Antibody variants against a bacterial ubiquitin-like domain-containing protein

The target is a bacterial ubiquitin-like domain-containing protein: MGKVRVTIMDTTGSKSQEASLPDDAPVRRIVAKLVQMMSLPTTGPDGQPMSYKFHHKASGTQLTDEQTLADANVQDGDVLRLQPEITAGRAIG

The starting antibody Fv, numbered sequentially along each chain, is: VH: QVQLVQSGAEVKKPGASVKVSCKASGYTFTNYLMNWVRQAPRQGLEWMGMINPSSGNTRYAQKFKDRVTMTRDTSTSTVYMELSSLRSEDTAVYYCARSGIDIKNPAMEYWGQGTLVTVSS VL: DIVMTQTPLSLSVTPGQPASISCRSSESLVEDRGYTLLYWYLHKPGQPPQLLIYLVSNRFSGVPDRFSGSGSGTDFTLKISRVEAEDVGVYYCMQNLQDPYTFGGGTKVEIK

A model of the two together, with the target as the first chain:
Amino acid sequence: MGKVRVTIMDTTGSKSQEASLPDDAPVRRIVAKLVQMMSLPTTGPDGQPMSYKFHHKASGTQLTDEQTLADANVQDGDVLRLQPEITAGRAIG
Amino acid sequence: QVQLVQSGAEVKKPGASVKVSCKASGYTFTNYLMNWVRQAPRQGLEWMGMINPSSGNTRYAQKFKDRVTMTRDTSTSTVYMELSSLRSEDTAVYYCARSGIDIKNPAMEYWGQGTLVTVSS
Amino acid sequence: DIVMTQTPLSLSVTPGQPASISCRSSESLVEDRGYTLLYWYLHKPGQPPQLLIYLVSNRFSGVPDRFSGSGSGTDFTLKISRVEAEDVGVYYCMQNLQDPYTFGGGTKVEIK
């Protein structure tokens, strides 16, 4: 079980940070921890809940919540862009 | 060699504010998170919050959120912690501490030398 | 807030003898992916705190193998197999499962 060193890029592509991520955890859990660690916003401009997805630059694909980074063949040095999504239709939680 | 150099000791009266600086060198400033931790006399360590220097986003412990502001200046690789409405129980040594965006080891590995803030009337 | 309770408050240890420090959390420190988010720091006089153990049992780089961590859920132990003069200081457990990050009250280790 290992880890992968990546560049996390913001939505605009203008800012980036290096991160070390587990290669065997589901993407949803990695993203949840990054939201906490990087102090990412969890609500959109209108106050609605917001979540994040990874876009994997090398493959051109958005990673699913259930994959691991190993499943997606994410390599050291790869770029993962955080793409916010408004969590529409979520009623009472 | 990573270095975090903090501003000097301060003496303040109750009700005043203090702003402590932490100048980073030896690494890419915007790739790491900066935490602030304090220790009052004869007390343990207390996490106050953190700033992401890349975005400027912050997260504050609830105890401090109405009184603390953390900022940074990327051009000087410096973070600041300002604590307002000081009380005598805010007398403490204040540390900045760097942590990486490393989910397996998110530890505060490098710490500044500490800044004593004394609040007395 | 997750409360971290350490025992004992202090230890006075003959050089070369073992020491054991207990930490109990008010909630389980196991996150969704199964990692347990418990860390040990040593605060020596005149120095900033330093990391010893991360994720319950992993020694940080440069930490001697006489230090070992164990435990699960809410109960954790730091052991020093043979205490040396350089090990003097206050030991803290810490959690970062949820905000605020919280430390135990500390255990002072000294040589008698």

All structures and binding changes here are computed predictions, unconfirmed by measurement.

The first variant puts serine in place of heavy Thr30, histidine in place of heavy Ser54 and tyrosine in place of light Asn96. Both original heavy residues contact target Gln17, Ser54 also bonds to target Lys15, and Asn96 grazes the target's helix. The predicted effect on binding is strongly negative. No reliable complex emerges, though the two larger rings may crowd the interface.

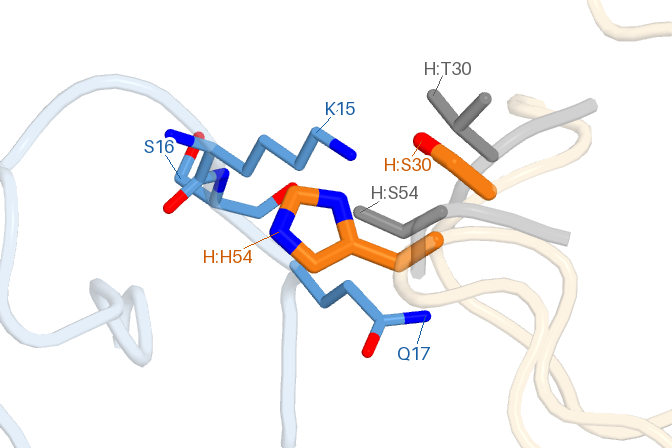
Heavy His54 and Ser30 are overlaid on the earlier pose near target Lys15 and Gln17, with old side chains gray, new ones orange and target residues blue. Throughout, dashed lines are the polar contacts of just the one model drawn; the text goes by what most predictions agree on, which may be fewer bonds.

Next come alanine in place of heavy Gly100, glutamate in place of heavy Lys104 and aspartate in place of light Glu31. Only Lys104 makes substantial contact, with target Met1, Gly2 and Pro22. The swaps appear beneficial to predicted binding, and this variant becomes the baseline for further swaps. Glu104 rests against target Lys3, where an acid plausibly fits better than another positive charge.

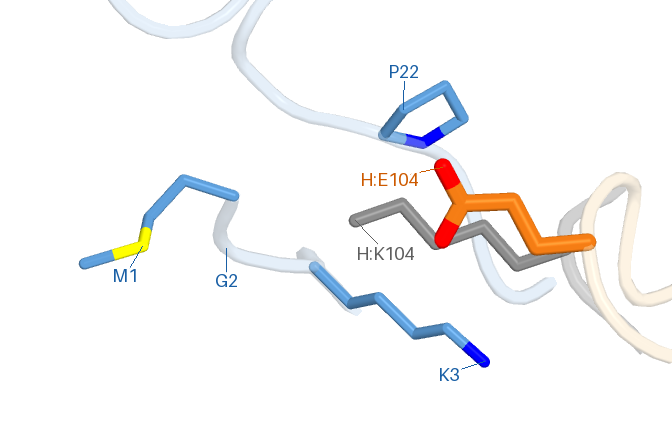
Glutamate replaces heavy Lys104 near target Met1, Lys3 and Pro22.

The heavy chain takes serine in place of Asn52, isoleucine in place of Asn57 and histidine in place of Thr58. The asparagines hydrogen-bond to target Gln17 and Ser39 respectively, while Thr58 skims Ser39. The modelled grip loosens greatly. The binder cannot be placed reliably, perhaps because those amides help position the loop.

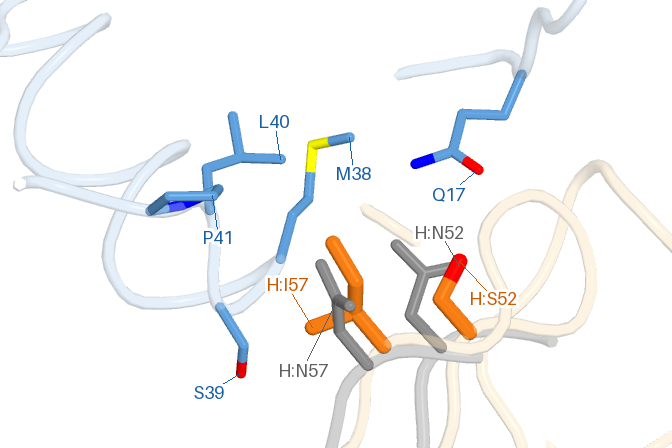
Heavy Ile57 and Ser52 replace asparagines near target Gln17, Met38 and Ser39.

Another heavy-chain variant has serine in place of Arg59, threonine in place of Asp102 and valine in place of Ile103. On the target, the originals respectively bond to the Gln36 and Met37 backbone, pair with Lys3 and nestle among Leu21, Ile30 and Leu34. The computed effect is strongly negative. No dependable structure results, but shorter side chains at 59 and 103 may fall short of their partners.

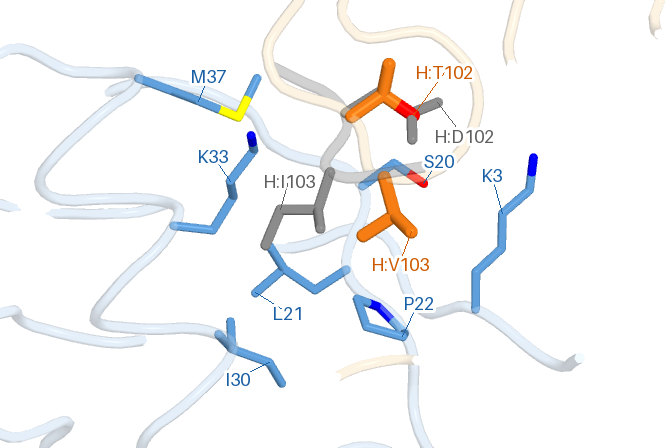
The heavy Val103 and Thr102 swaps appear with target Lys3, Leu21 and Ile30.

Asparagine goes in place of heavy Ser54, phenylalanine in place of heavy Pro106 and leucine in place of light Arg33. Ser54 touches target Lys15 and Gln17, Pro106 brushes target Met37, and Arg33 pairs with target Asp24. The combination appears beneficial to predicted binding and becomes the baseline. Asn54 keeps serine's contacts, Phe106 meets target Lys33 and Met37, and Leu33 lies against target Arg29 and Lys33. Nonpolar packing along the helix may outweigh the lost salt bridge.

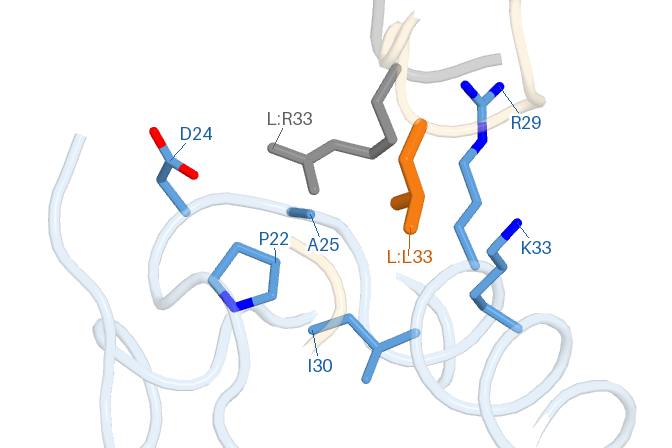
Leucine replaces light Arg33 near target Asp24, Arg29 and Lys33.

The binder next takes asparagine in place of both heavy Met50 and light Leu97, two marginal contacts, and threonine in place of heavy Asp102, which touches target Lys3 and Ser20. Its predicted grip is much looser. Thr102 loses both contacts, the binder shifts, and heavy Thr30 and Asn31 lose their bonds to the target's strand, which may explain the drop.

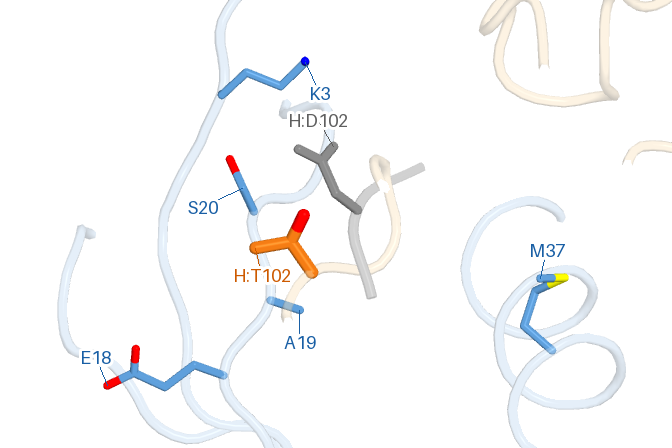
Threonine replaces heavy Asp102 near target Lys3, Glu18 and Ser20.

Now the heavy chain has threonine in place of Asn31, tyrosine in place of Ser55 and valine in place of Glu104. Asn31 bonds to the backbone of target Glu18, while the others make only faint contact. The modelled effect is strongly negative. Tyr55 gains contacts including target Met38 and Leu40, and Val104 meets target Lys3 and Pro22, but Thr31 loses the bond. Extra packing apparently cannot offset the lost amide and charge.

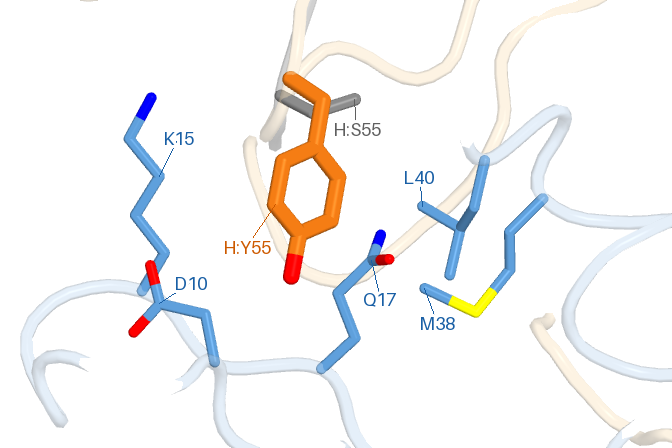
Tyrosine replaces heavy Ser55 near target Asp10, Lys15, Met38 and Leu40.

Another variant puts tyrosine in place of heavy Asn52 and serine in place of both heavy Arg59 and light Leu97. Asn52 bonds to target Gln17 and Met38, Arg59 bonds to target Gln36 and Ser39, and Leu97 grazes Gln36. The set appears highly detrimental to computed binding. Tyr52 still bonds to Gln17, but the bonds to Met38, Gln36 and Ser39 disappear, a likely source of the loss.

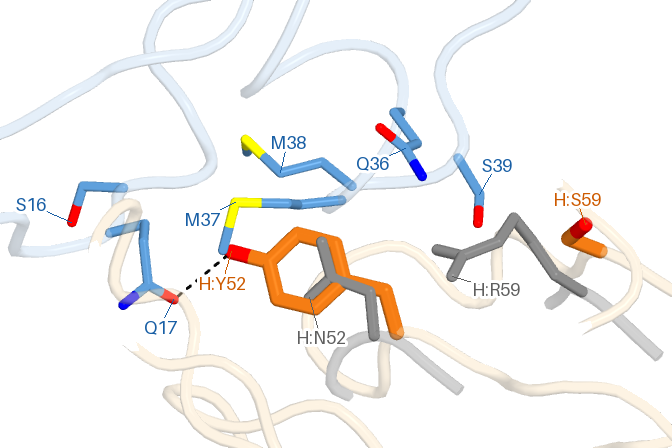
The heavy Tyr52 and Ser59 swaps appear with target Gln17, Gln36, Met38 and Ser39.

The binder is altered by glycine in place of heavy Asn54, valine in place of heavy Ile101 and tyrosine in place of light Asp32. Their target partners include Gln17, Ala19 and Arg29, respectively. The predicted grip loosens sharply. Val101 keeps isoleucine's contacts and Tyr32 adds some along the helix, whereas Gly54 nearly lets go. Glycine may leave its loop too flexible.

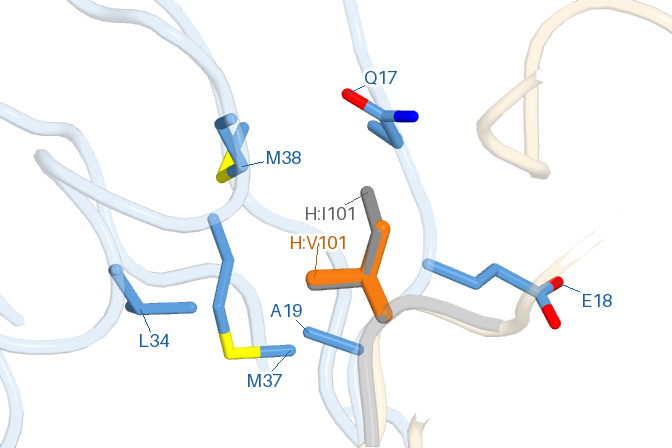
Valine replaces heavy Ile101 near target Gln17, Ala19 and Met38.

Next are serine in place of heavy Asp102, leucine in place of heavy Ile103 and histidine in place of light Leu33. Asp102 pairs with target Lys3, Ile103 sits between target Leu21 and the helix, and Leu33 covers target Arg29 and Lys33. The expected effect on binding is strongly negative. The salt bridge goes, Leu103 trades Leu21 for target Leu34, and His33 touches only target Ala25. Poorer coverage of the helix may contribute.

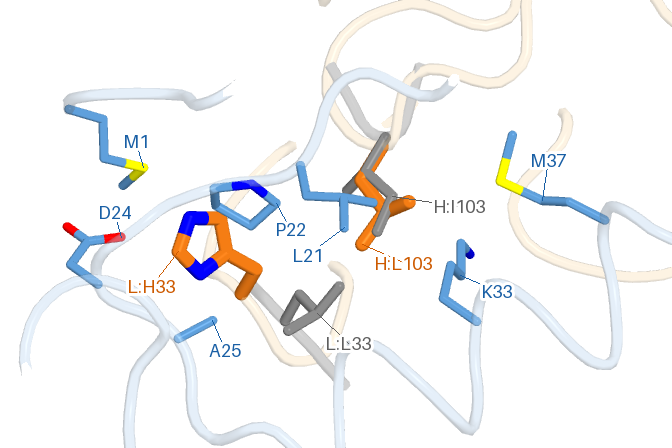
The heavy Leu103 and light His33 swaps appear with target Leu21, Ala25 and Lys33.

Valine goes in place of heavy Met50, serine in place of heavy Thr58 and lysine in place of light Asp31. The heavy residues only skim the target, but in this baseline Asp31 forms a salt bridge with target Lys33. The swaps appear detrimental to predicted binding. Ser58 stays marginal, and neither Val50 nor Lys31 holds a contact. Reversing the charge beside a target lysine is a plausible cause.

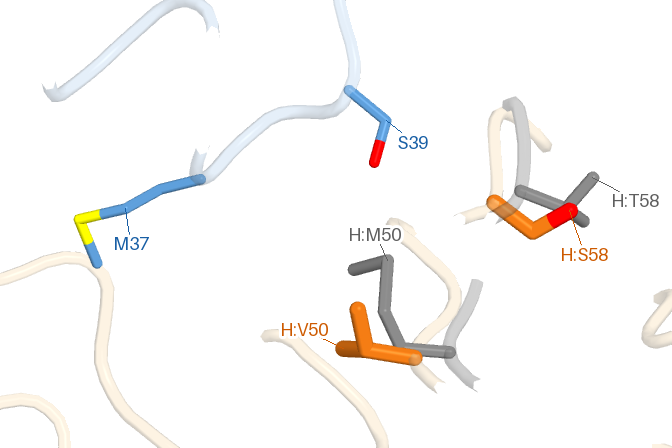
The heavy Val50 and Ser58 swaps appear with target Met37 and Ser39.

The binder then takes lysine in place of heavy Leu33, isoleucine in place of light Asp31 and arginine in place of light Tyr35. Asp31 pairs with target Lys33, while the others touch the target lightly. The computed grip is far looser. No trustworthy complex forms, and the added positive charge may clash with a site already bearing lysines and arginine.

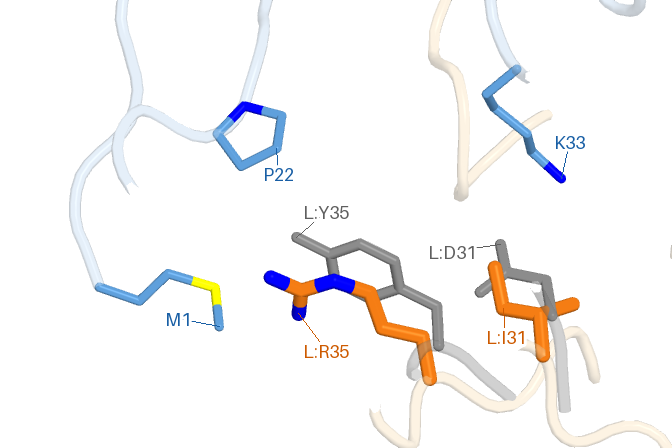
The light Arg35 and Ile31 swaps are overlaid on the earlier pose near target Met1, Pro22 and Lys33.

Lysine in place of heavy Leu33, a marginal contact, now accompanies serine in place of both heavy Asn57 and Arg59, which each bond to target Ser39. This appears highly detrimental to modelled binding. The new lysine bonds to target Met37 and Ser39, but both serines lose their predecessors' bonds, probably because they are too short.

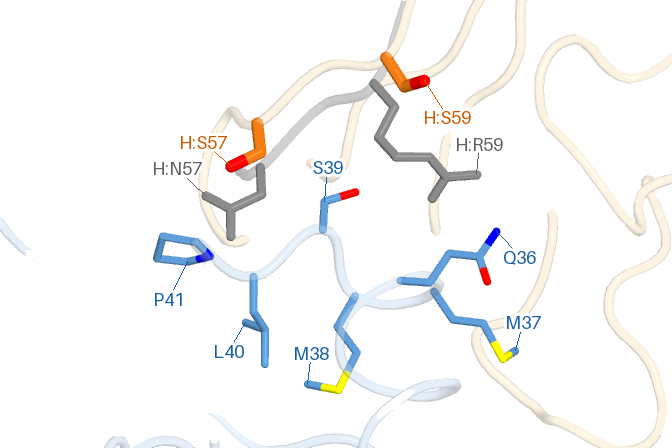
Serines replace heavy Asn57 and Arg59 near target Gln36 and Ser39.

The third heavy-chain loop receives valine in place of Ile101, methionine in place of Ile103 and proline in place of Phe106. Both isoleucines make backbone bonds with target Ser20, and Phe106 leans on target Lys33 and Met37. The predicted effect is positive, making this the baseline. Val101 keeps its contacts, and Met103 adds target Leu34 and Met37. Flexible methionine may fill the hydrophobic groove well enough to offset losing the ring and the salt bridge from heavy Asp102.

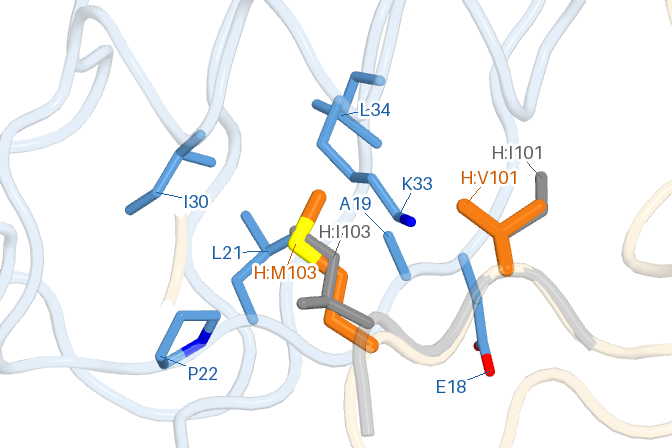
Heavy Met103 and Val101 replace isoleucines near target Ala19, Leu21, Ile30 and Leu34.

The heavy chain then takes glutamine in place of Arg59, isoleucine in place of Met103 and phenylalanine in place of Pro106. Arg59 holds target Gln36 and Ser39, Met103 fills the groove, and Pro106 brushes target Met37. The swaps appear detrimental to predicted binding. Gln59 keeps only Ser39, and Ile103 gives up target Leu34 and Met37. The restored Phe106 packing and heavy Asp102 salt bridge seemingly cannot make up for the shorter reach.

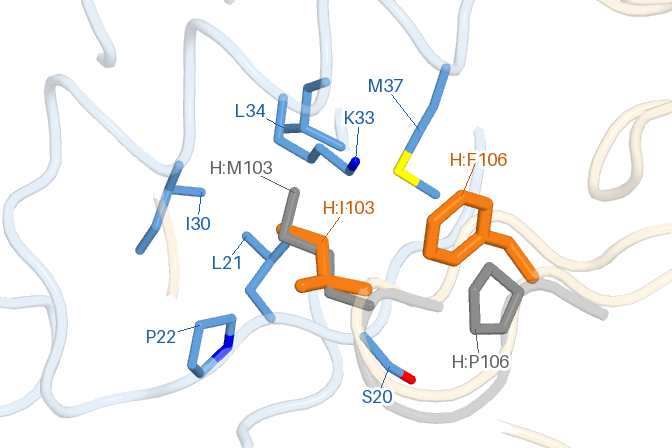
The heavy Ile103 and Phe106 swaps appear with target Lys33, Leu34 and Met37.

The best design carries heavy Asn54, Ala100, Val101, Met103 and Glu104 with light Asp31 and Leu33, and is predicted to bind far better than the start: VH: QVQLVQSGAEVKKPGASVKVSCKASGYTFTNYLMNWVRQAPRQGLEWMGMINPNSGNTRYAQKFKDRVTMTRDTSTSTVYMELSSLRSEDTAVYYCARSAVDMENPAMEYWGQGTLVTVSS VL: DIVMTQTPLSLSVTPGQPASISCRSSESLVDDLGYTLLYWYLHKPGQPPQLLIYLVSNRFSGVPDRFSGSGSGTDFTLKISRVEAEDVGVYYCMQNLQDPYTFGGGTKVEIK

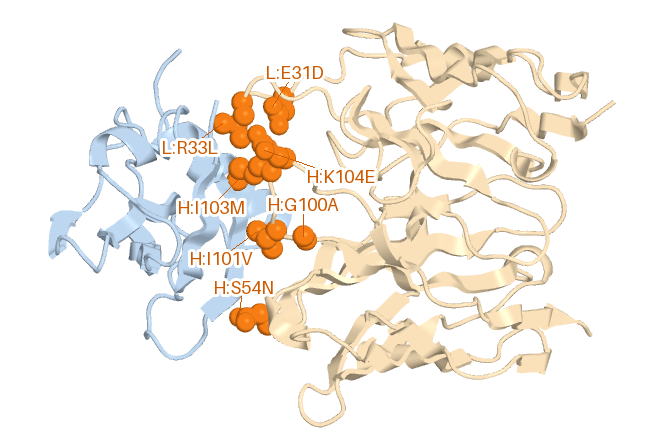
The whole complex shows the target in pale blue and the binder in pale orange, with side chains changed from the start as orange spheres.

Because the swaps come in groups, each position's role is an inference. The predictions favor hydrophobic side chains at heavy 101 and 103, with their backbones bonded to target Ser20 and methionine at 103 reaching between strand and helix. Around that core, they favor hydrogen bonds from heavy Asn31, Asn52 and Asn57, and the long reach of heavy Arg59 to target Gln36 and Ser39. Acids at heavy 104 and light 31 complement target Lys3 and Lys33, while leucine at light 33 covers the helix.

The predictions disfavor variants that shorten heavy Arg59, replace heavy Asp102 or those asparagines, or add positive charge near the target's lysines. Extra contacts from tyrosines around the edge rescue none of the variants that carry them.